Mutating a minibinder against ribosomal RNA large subunit methyltransferase H

The target was ribosomal RNA large subunit methyltransferase H, a bacterial enzyme that methylates 23S rRNA. The site was a stretch of helices and adjoining loops, with aromatic and aliphatic side chains bordered by charged ones.

Target sequence: MKISIIGVGKTKFDYLNSGIERFVKMIKPMAKIEFIILKEQSSKSNCVELESNMILKSIPKDFRSILLDVKGSRVSSHQFANIISKEKDNGKNICFITGGHLGVSENLKRNVDLKISISDMTFTHQMVRLLLIEQIYRGFSIINNLNYHK

Starting binder, 71 residues: SEARRRALARYRAASAFYERHGPGSEDEEFRLHSGQLVELRKRAAERGDDPTNAVYLDVFQRAVERWLESQ

Predicted structure:
Amino acid sequence: MKISIIGVGKTKFDYLNSGIERFVKMIKPMAKIEFIILKEQSSKSNCVELESNMILKSIPKDFRSILLDVKGSRVSSHQFANIISKEKDNGKNICFITGGHLGVSENLKRNVDLKISISDMTFTHQMVRLLLIEQIYRGFSIINNLNYHK
Amino acid sequence: SEARRRALARYRAASAFYERHGPGSEDEEFRLHSGQLVELRKRAAERGDDPTNAVYLDVFQRAVERWLESQ
Repeated sequence: MKISIIGVGKTKFDYLNSGIERFVKMIKPMAKIEFIILKEQSSKSNCVELESNMILKSIPKDFRSILLDVKGSRVSSHQFANIISKEKDNGKNICFITGGHLGVSENLKRNVDLKISISDMTFTHQMVRLLLIEQIYRGFSIINNLNYHK
Repeated sequence: SEARRRALARYRAASAFYERHGPGSEDEEFRLHSGQLVELRKRAAERGDDPTNAVYLDVFQRAVERWLESQ
């Protein structure tokens, strides 16, 4: 199973990159993780539209697209695991989308397959990457524990 | 161990400093991130999820070390 993660702007801090790398290593036996980090357009008046169009063009063909949005459907760790398990069982890959500092366009929201929220807290776009990769690890951990106890 | 107690004391002092004093200009994003890391670590510890808690603890310790180097 392949999981792509689209983000806008670099993860600037080495401590965040360290945590992300540790979670990616822990996921590696179960899935292939790919980050697609797009250039921030925050200096431009239409940056949200530009960034959202770049995101749409970057979604890998035939991947299930899932937007992380605080206004999306709130999911528990078990519900998140069920989303991953369903796509895995159907032979589908997943593309998670985190957006940029100012969010995403309404057009992007209409063109993704699913919109979810994995926390009640509002996180910076860099921190949301760390939270997302941790939740992906937890999702696979839940899936594997269910299989272990069969 | 004495080294573990010393590391924990540094962590607590830096965490308390960040909660009271607010960021400088370069530190605004860093302070926000360190506050969010404290919360994530707390949630992981409350769940008793040792692998996740270990990652968040290491990330927070690195964030504190970066802040101390900038003083």

Nothing here was measured at the bench: both the structures and the changes in binding were computed predictions.

The starting binder met the target with its second and third helices. On helix 2, His33, Gln36, Leu37 and Leu40 gathered around target Met127. On helix 3, Val59, Arg62, Ala63 and Arg66 lay against target Tyr15. Salt bridges reached target Lys12, Arg22, Glu134 and Arg138. Each step was made from the best design so far, the incumbent, and compared with it. All mutations were in the binder.

Step 1, Q36W+V55Q, gave a large predicted loss. Binder Gln36 had hydrogen-bonded to the backbone of target Thr122 and rested against Phe123 and Met127, while binder Val55 had covered target Gly19, Arg22 and Phe23. The variant could not be placed reliably, so its contacts were unknown. Tryptophan may have been too bulky, or glutamine too polar for the valine's snug spot.

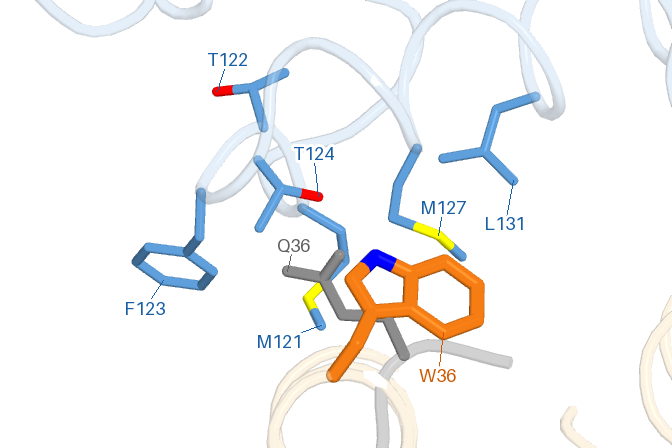
Q36W near target Thr122, Phe123 and Met127, with the old side chain in gray, the new one in orange and target residues in blue. The close-ups each come from a single predicted structure, whose polar contacts are dashed; the text counts only contacts that most of the models share.

In step 2, Y56K+A63R made the modelled interaction much weaker, with no dependable binding arrangement. Binder Tyr56 had leaned on target Leu130 and hydrogen-bonded to Glu134, and binder Ala63 had touched target Tyr15. Lysine could in principle pair with the glutamate, but it lacks a broad packing face, and the arginine put a long, charged side chain where a methyl group had been.

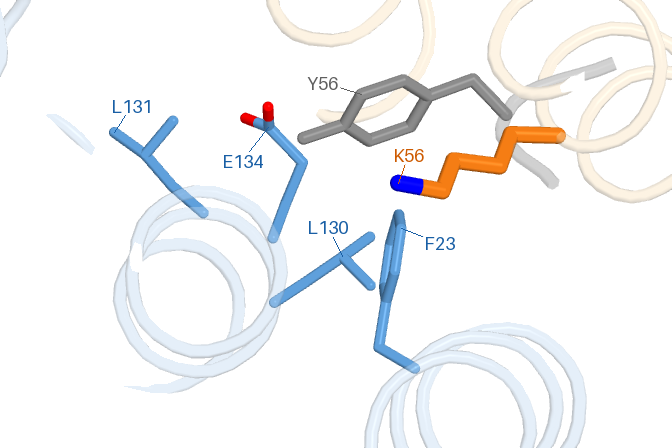
Y56K laid onto the earlier design's pose, beside target Phe23, Leu130 and Glu134.

Step 3 was V55Q+R66M, and the predicted loss was large. Binder Arg66 had lain across target Phe13 and Tyr15, where its positive charge could complement the aromatic rings, as methionine could not. No trustworthy complex emerged. Having V55Q in common with step 1 cast suspicion on a polar residue there, though it was not tested alone.

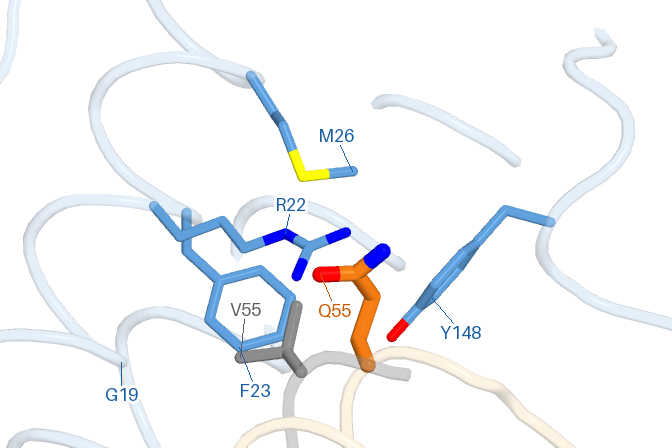
V55Q among target Gly19, Arg22 and Phe23.

With L37Y+T52A in step 4, the modelled interaction became far weaker and the binder's position uncertain. Binder Leu37 had spanned target Tyr15 and Met127, and binder Thr52, early in helix 3, had met target Phe23 and Glu134. Tyrosine may have crowded the first spot, or alanine underfilled the second.

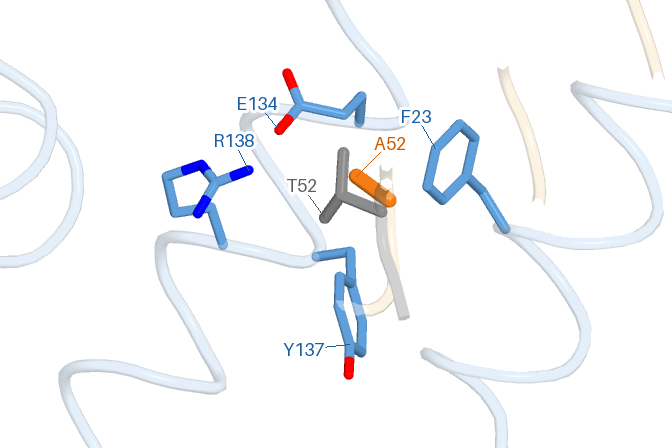
T52A beside target Phe23, Glu134 and Tyr137.

Step 5, Q36M+D50E, produced a large predicted loss and no reliable docking. Binder Asp50 had made no lasting target contact, so the more obvious suspect was position 36, where a methionine side chain could not reproduce the hydrogen bond to target Thr122. An effect of Glu50 on the start of helix 3 remained possible.

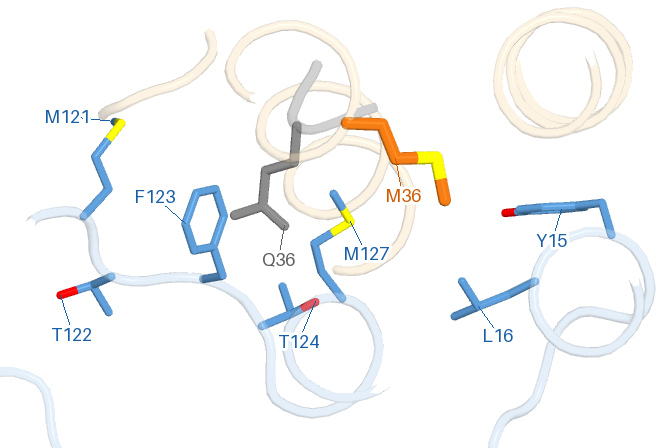
Q36M near target Thr122, Phe123 and Met127.

F30W+Y56R, in step 6, greatly weakened the modelled interaction, leaving the starting design as incumbent. Binder Phe30 had nestled against target Phe13 and Tyr15, where tryptophan would need more room. The new complex was too uncertain to read, but together with step 2 it suggested that a positive charge near target Glu134 was no substitute for the binder's Tyr56.

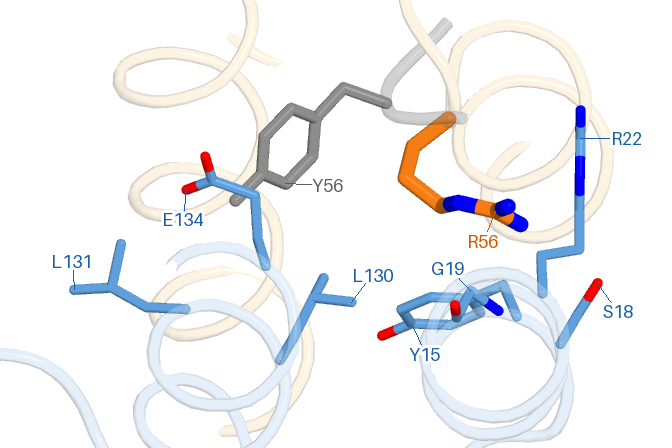
Y56R laid onto the earlier design's pose, with target Arg22, Leu130 and Glu134.

Step 7, R12Q+A63L, brought a large predicted gain and became the incumbent. Binder position 12, on helix 1, had no persistent target contact before or after. Leu63 met target Tyr15 as alanine had, but offered the ring more nonpolar surface, which made it the likelier contributor. The surroundings shifted too. Binder Glu29 gave up its salt bridge to target Lys12 and hydrogen bond to Gln126, and instead lay against Tyr15 and hydrogen-bonded to it. Binder His33 also gained a hydrogen bond to that tyrosine, while binder Phe30 left target Phe13.

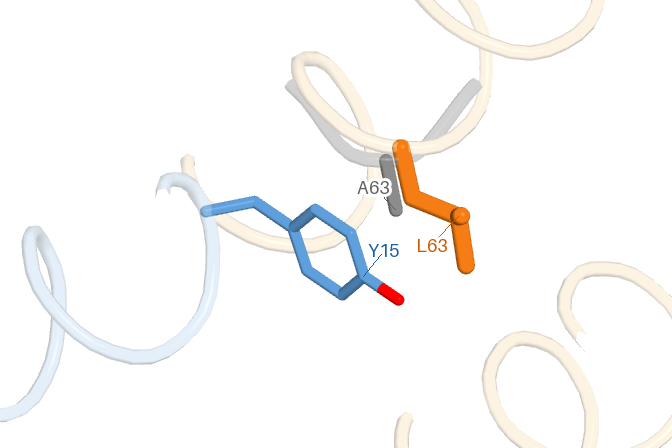
A63L next to target Tyr15.

In step 8, A54L+Y56I made the modelled interaction weaker. Binder position 54 only grazed target Arg22 with either side chain. Binder Tyr56, however, had contacted target Phe23, Leu130 and Glu134, whereas isoleucine merely brushed Phe23. Its shorter reach, and the lack of a hydroxyl for the glutamate, probably accounted for the result.

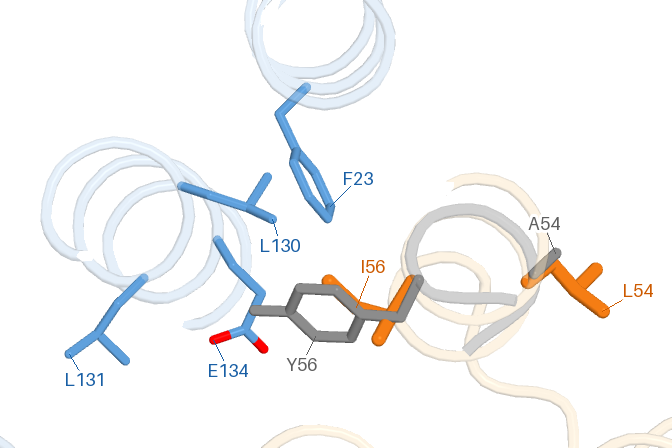
Y56I and A54L, with target Phe23, Leu130 and Glu134.

Step 9 combined V59F+L63K, for a large predicted loss. Both original binder residues had presented aliphatic surface to target Tyr15. Phenylalanine may not have fitted, and lysine may have brought charge into a sheltered spot, but without a credible placement neither idea could be checked.

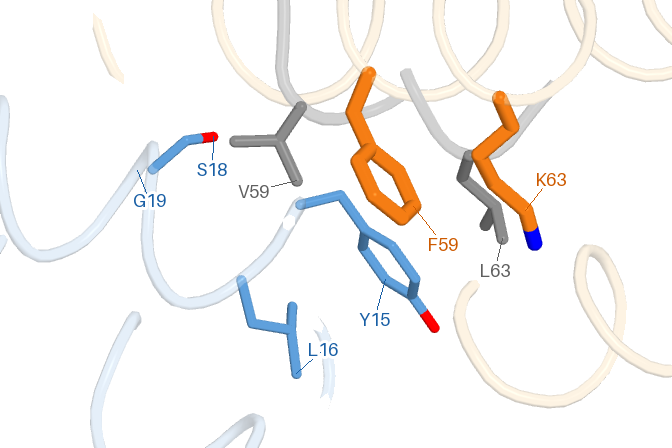
V59F and L63K laid onto the earlier design's pose, near target Tyr15, Leu16, Ser18 and Gly19.

T52S+L63A followed in step 10, and the modelled interaction got much weaker. Binder Ser52 kept threonine's contacts with target Phe23 and Glu134, and binder Ala63 still touched target Tyr15. But binder Glu29 lost its hold on that tyrosine, and binder Arg66 lost a salt bridge to target Asp14, although binder Arg47 regained one to target Glu134. This partial reversal of step 7 strengthened the case for Leu63, without excluding a cost from losing threonine's methyl group.

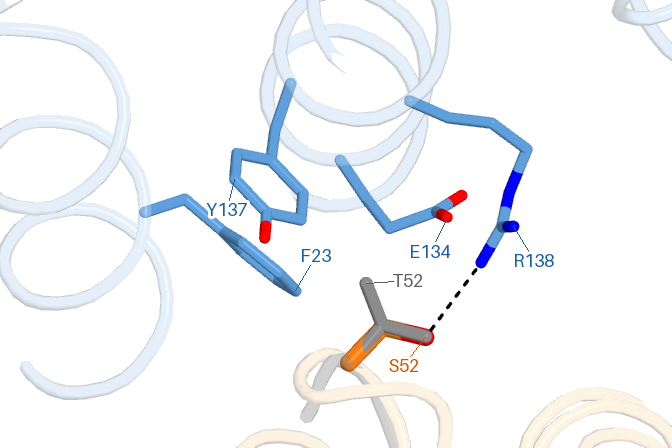
T52S beside target Phe23, Glu134 and Tyr137.

Step 11, L8E+G24D, yielded a predicted gain, and both mutations were carried forward. Neither binder position 8, on helix 1, nor 24, in a loop, engaged the target consistently in either form. Elsewhere, binder Arg47 formed its salt bridge to target Glu134, and binder Tyr56 slipped off target Phe23. The contacts did not clearly explain the gain; the added acids may have suited the binder's own arginine-rich surface.

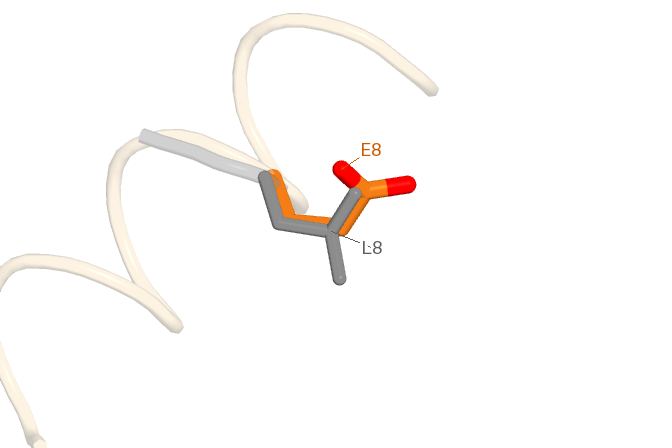
L8E on the binder, with no target residue close enough to draw.

With R41L+D50P in step 12, the modelled interaction got stronger, and this variant took over as incumbent. Neither position held a lasting target contact before or after. Binder Tyr56 returned to target Phe23, while binder Leu40 lost target Met127 and binder Thr52 lost target Tyr137, so the contacts gave no clear reason. Proline often suits a helix's first turn and leucine favors helices, so either might have steadied the binder's fold.

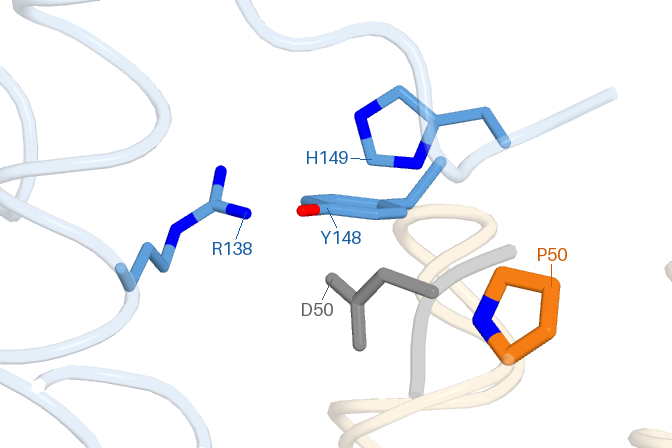
D50P with target Arg138, Tyr148 and His149.

Step 13, Q36L+L37A, resulted in a predicted loss. Binder Leu36 kept the contacts with target Phe123 and Met127, and the incumbent's glutamine no longer had its backbone hydrogen bond to lose. Binder Ala37, though, scarcely reached target Met127, which leucine had covered. Thinner hydrophobic packing seemed the likelier cause, and a new contact between binder His33 and target Tyr15 did not make up for it.

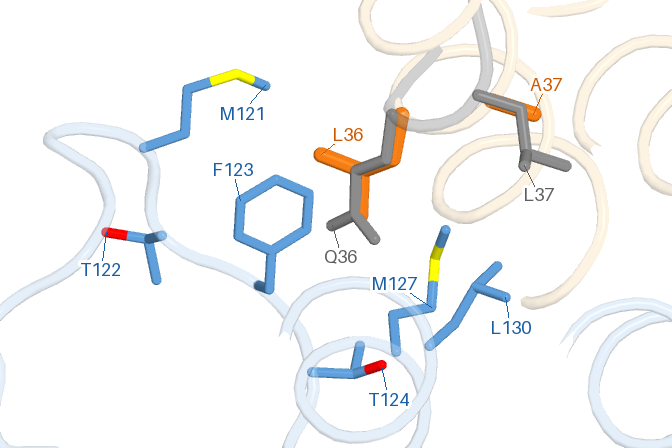
Q36L and L37A near target Phe123, Met127 and Leu130.

In step 14, H33F+E39D weakened the modelled interaction. Binder Phe33 touched a wider patch than histidine had, taking in target Phe13, Tyr15, Leu16, Thr124 and Met127, but it could not make histidine's hydrogen bonds to Tyr15 and Thr124. Binder Asp39 stayed against target Met121, as glutamate had. This suggested that well-placed polar atoms were worth more at position 33 than extra hydrophobic surface.

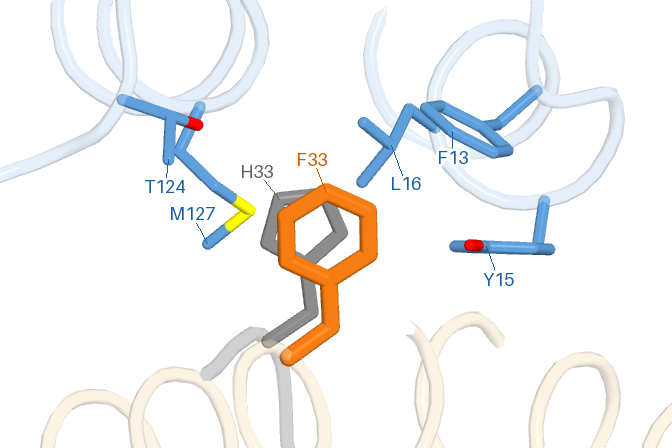
H33F among target Phe13, Tyr15, Leu16, Thr124 and Met127.

Step 15 was G48P+L63W, a large predicted loss. Binder Trp63 still contacted target Tyr15, but binder Glu29 left that tyrosine for target Lys12 and Gln126, and binder Phe30 returned to target Phe13, much as in the starting design. Binder Arg47 also lost its bridge to target Glu134. Tryptophan may have been too big for the arrangement seen with leucine. Alternatively, proline may have distorted the binder's loop beside Arg47, even though position 48 had no steady partner on the target.

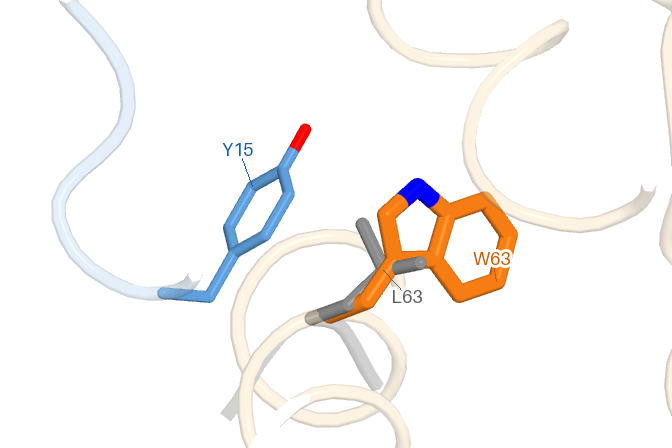
L63W next to target Tyr15.

E39R+R47E, in step 16, left the modelled interaction essentially unchanged, and the incumbent stayed. Binder position 39 lay against target Met121 with either charge, presumably through the carbon part of its side chain. Binder Arg47 had paired with target Glu134 while sitting near the like-charged Arg138, whereas Glu47 paired with Arg138 instead. The exchange of salt bridges appeared to be roughly even.

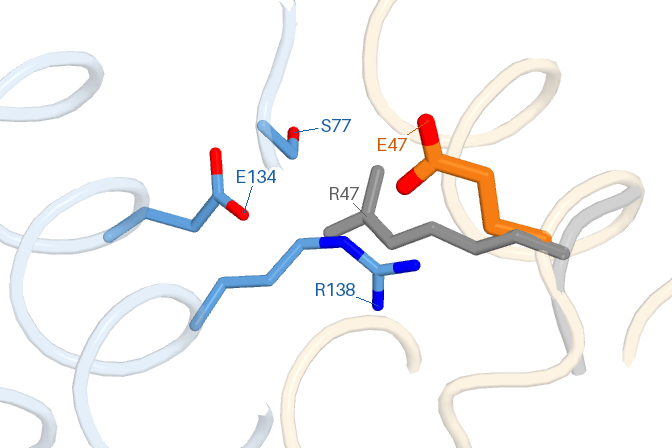
R47E with target Ser77, Glu134 and Arg138.

The best design overall was the one from step 12. It carried L8E+R12Q+G24D+R41L+D50P+A63L and showed a large predicted gain over the start. Of the new residues, only Leu63 consistently touched the target.

Final binder: SEARRRAEARYQAASAFYERHGPDSEDEEFRLHSGQLVELLKRAAERGDPPTNAVYLDVFQRLVERWLESQ

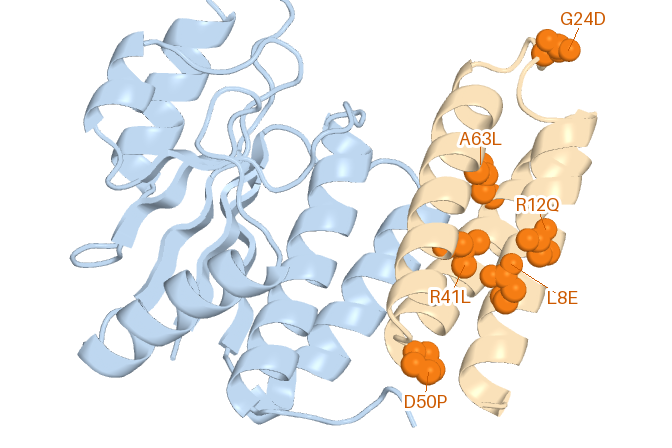
The final complex, with the target in pale blue, the binder in pale orange and side chains that differ from the start as orange spheres.

For this target, the predictions favored a binder that surrounded target Tyr15: hydrogen bonds from binder Glu29 and His33, aliphatic packing from Val59 and Leu63, and Arg62 and Arg66 alongside. Variants with alanine, lysine or tryptophan in place of Leu63 all fared much worse. On helix 2, the favored design set Gln36, Leu37 and Leu40 against the patch formed by target Phe123 and Met127. On helix 3, it kept compact Thr52 and Val55 against target Phe23, and Tyr56 offered both a ring for packing and a hydroxyl for target Glu134. Binder Asp49 and Asp58 complemented target Arg138 and Arg22, respectively.

The predictions disfavored replacing the binder's Tyr56, removing the hydrogen bonds of His33, making position 55 polar, shrinking Leu37, or putting large aromatics at 36, 37 or 59. They tolerated a joint charge swap at 39 and 47, and rewarded some changes away from the interface. Because the mutations always came in pairs, each of these single-position preferences remained an inference.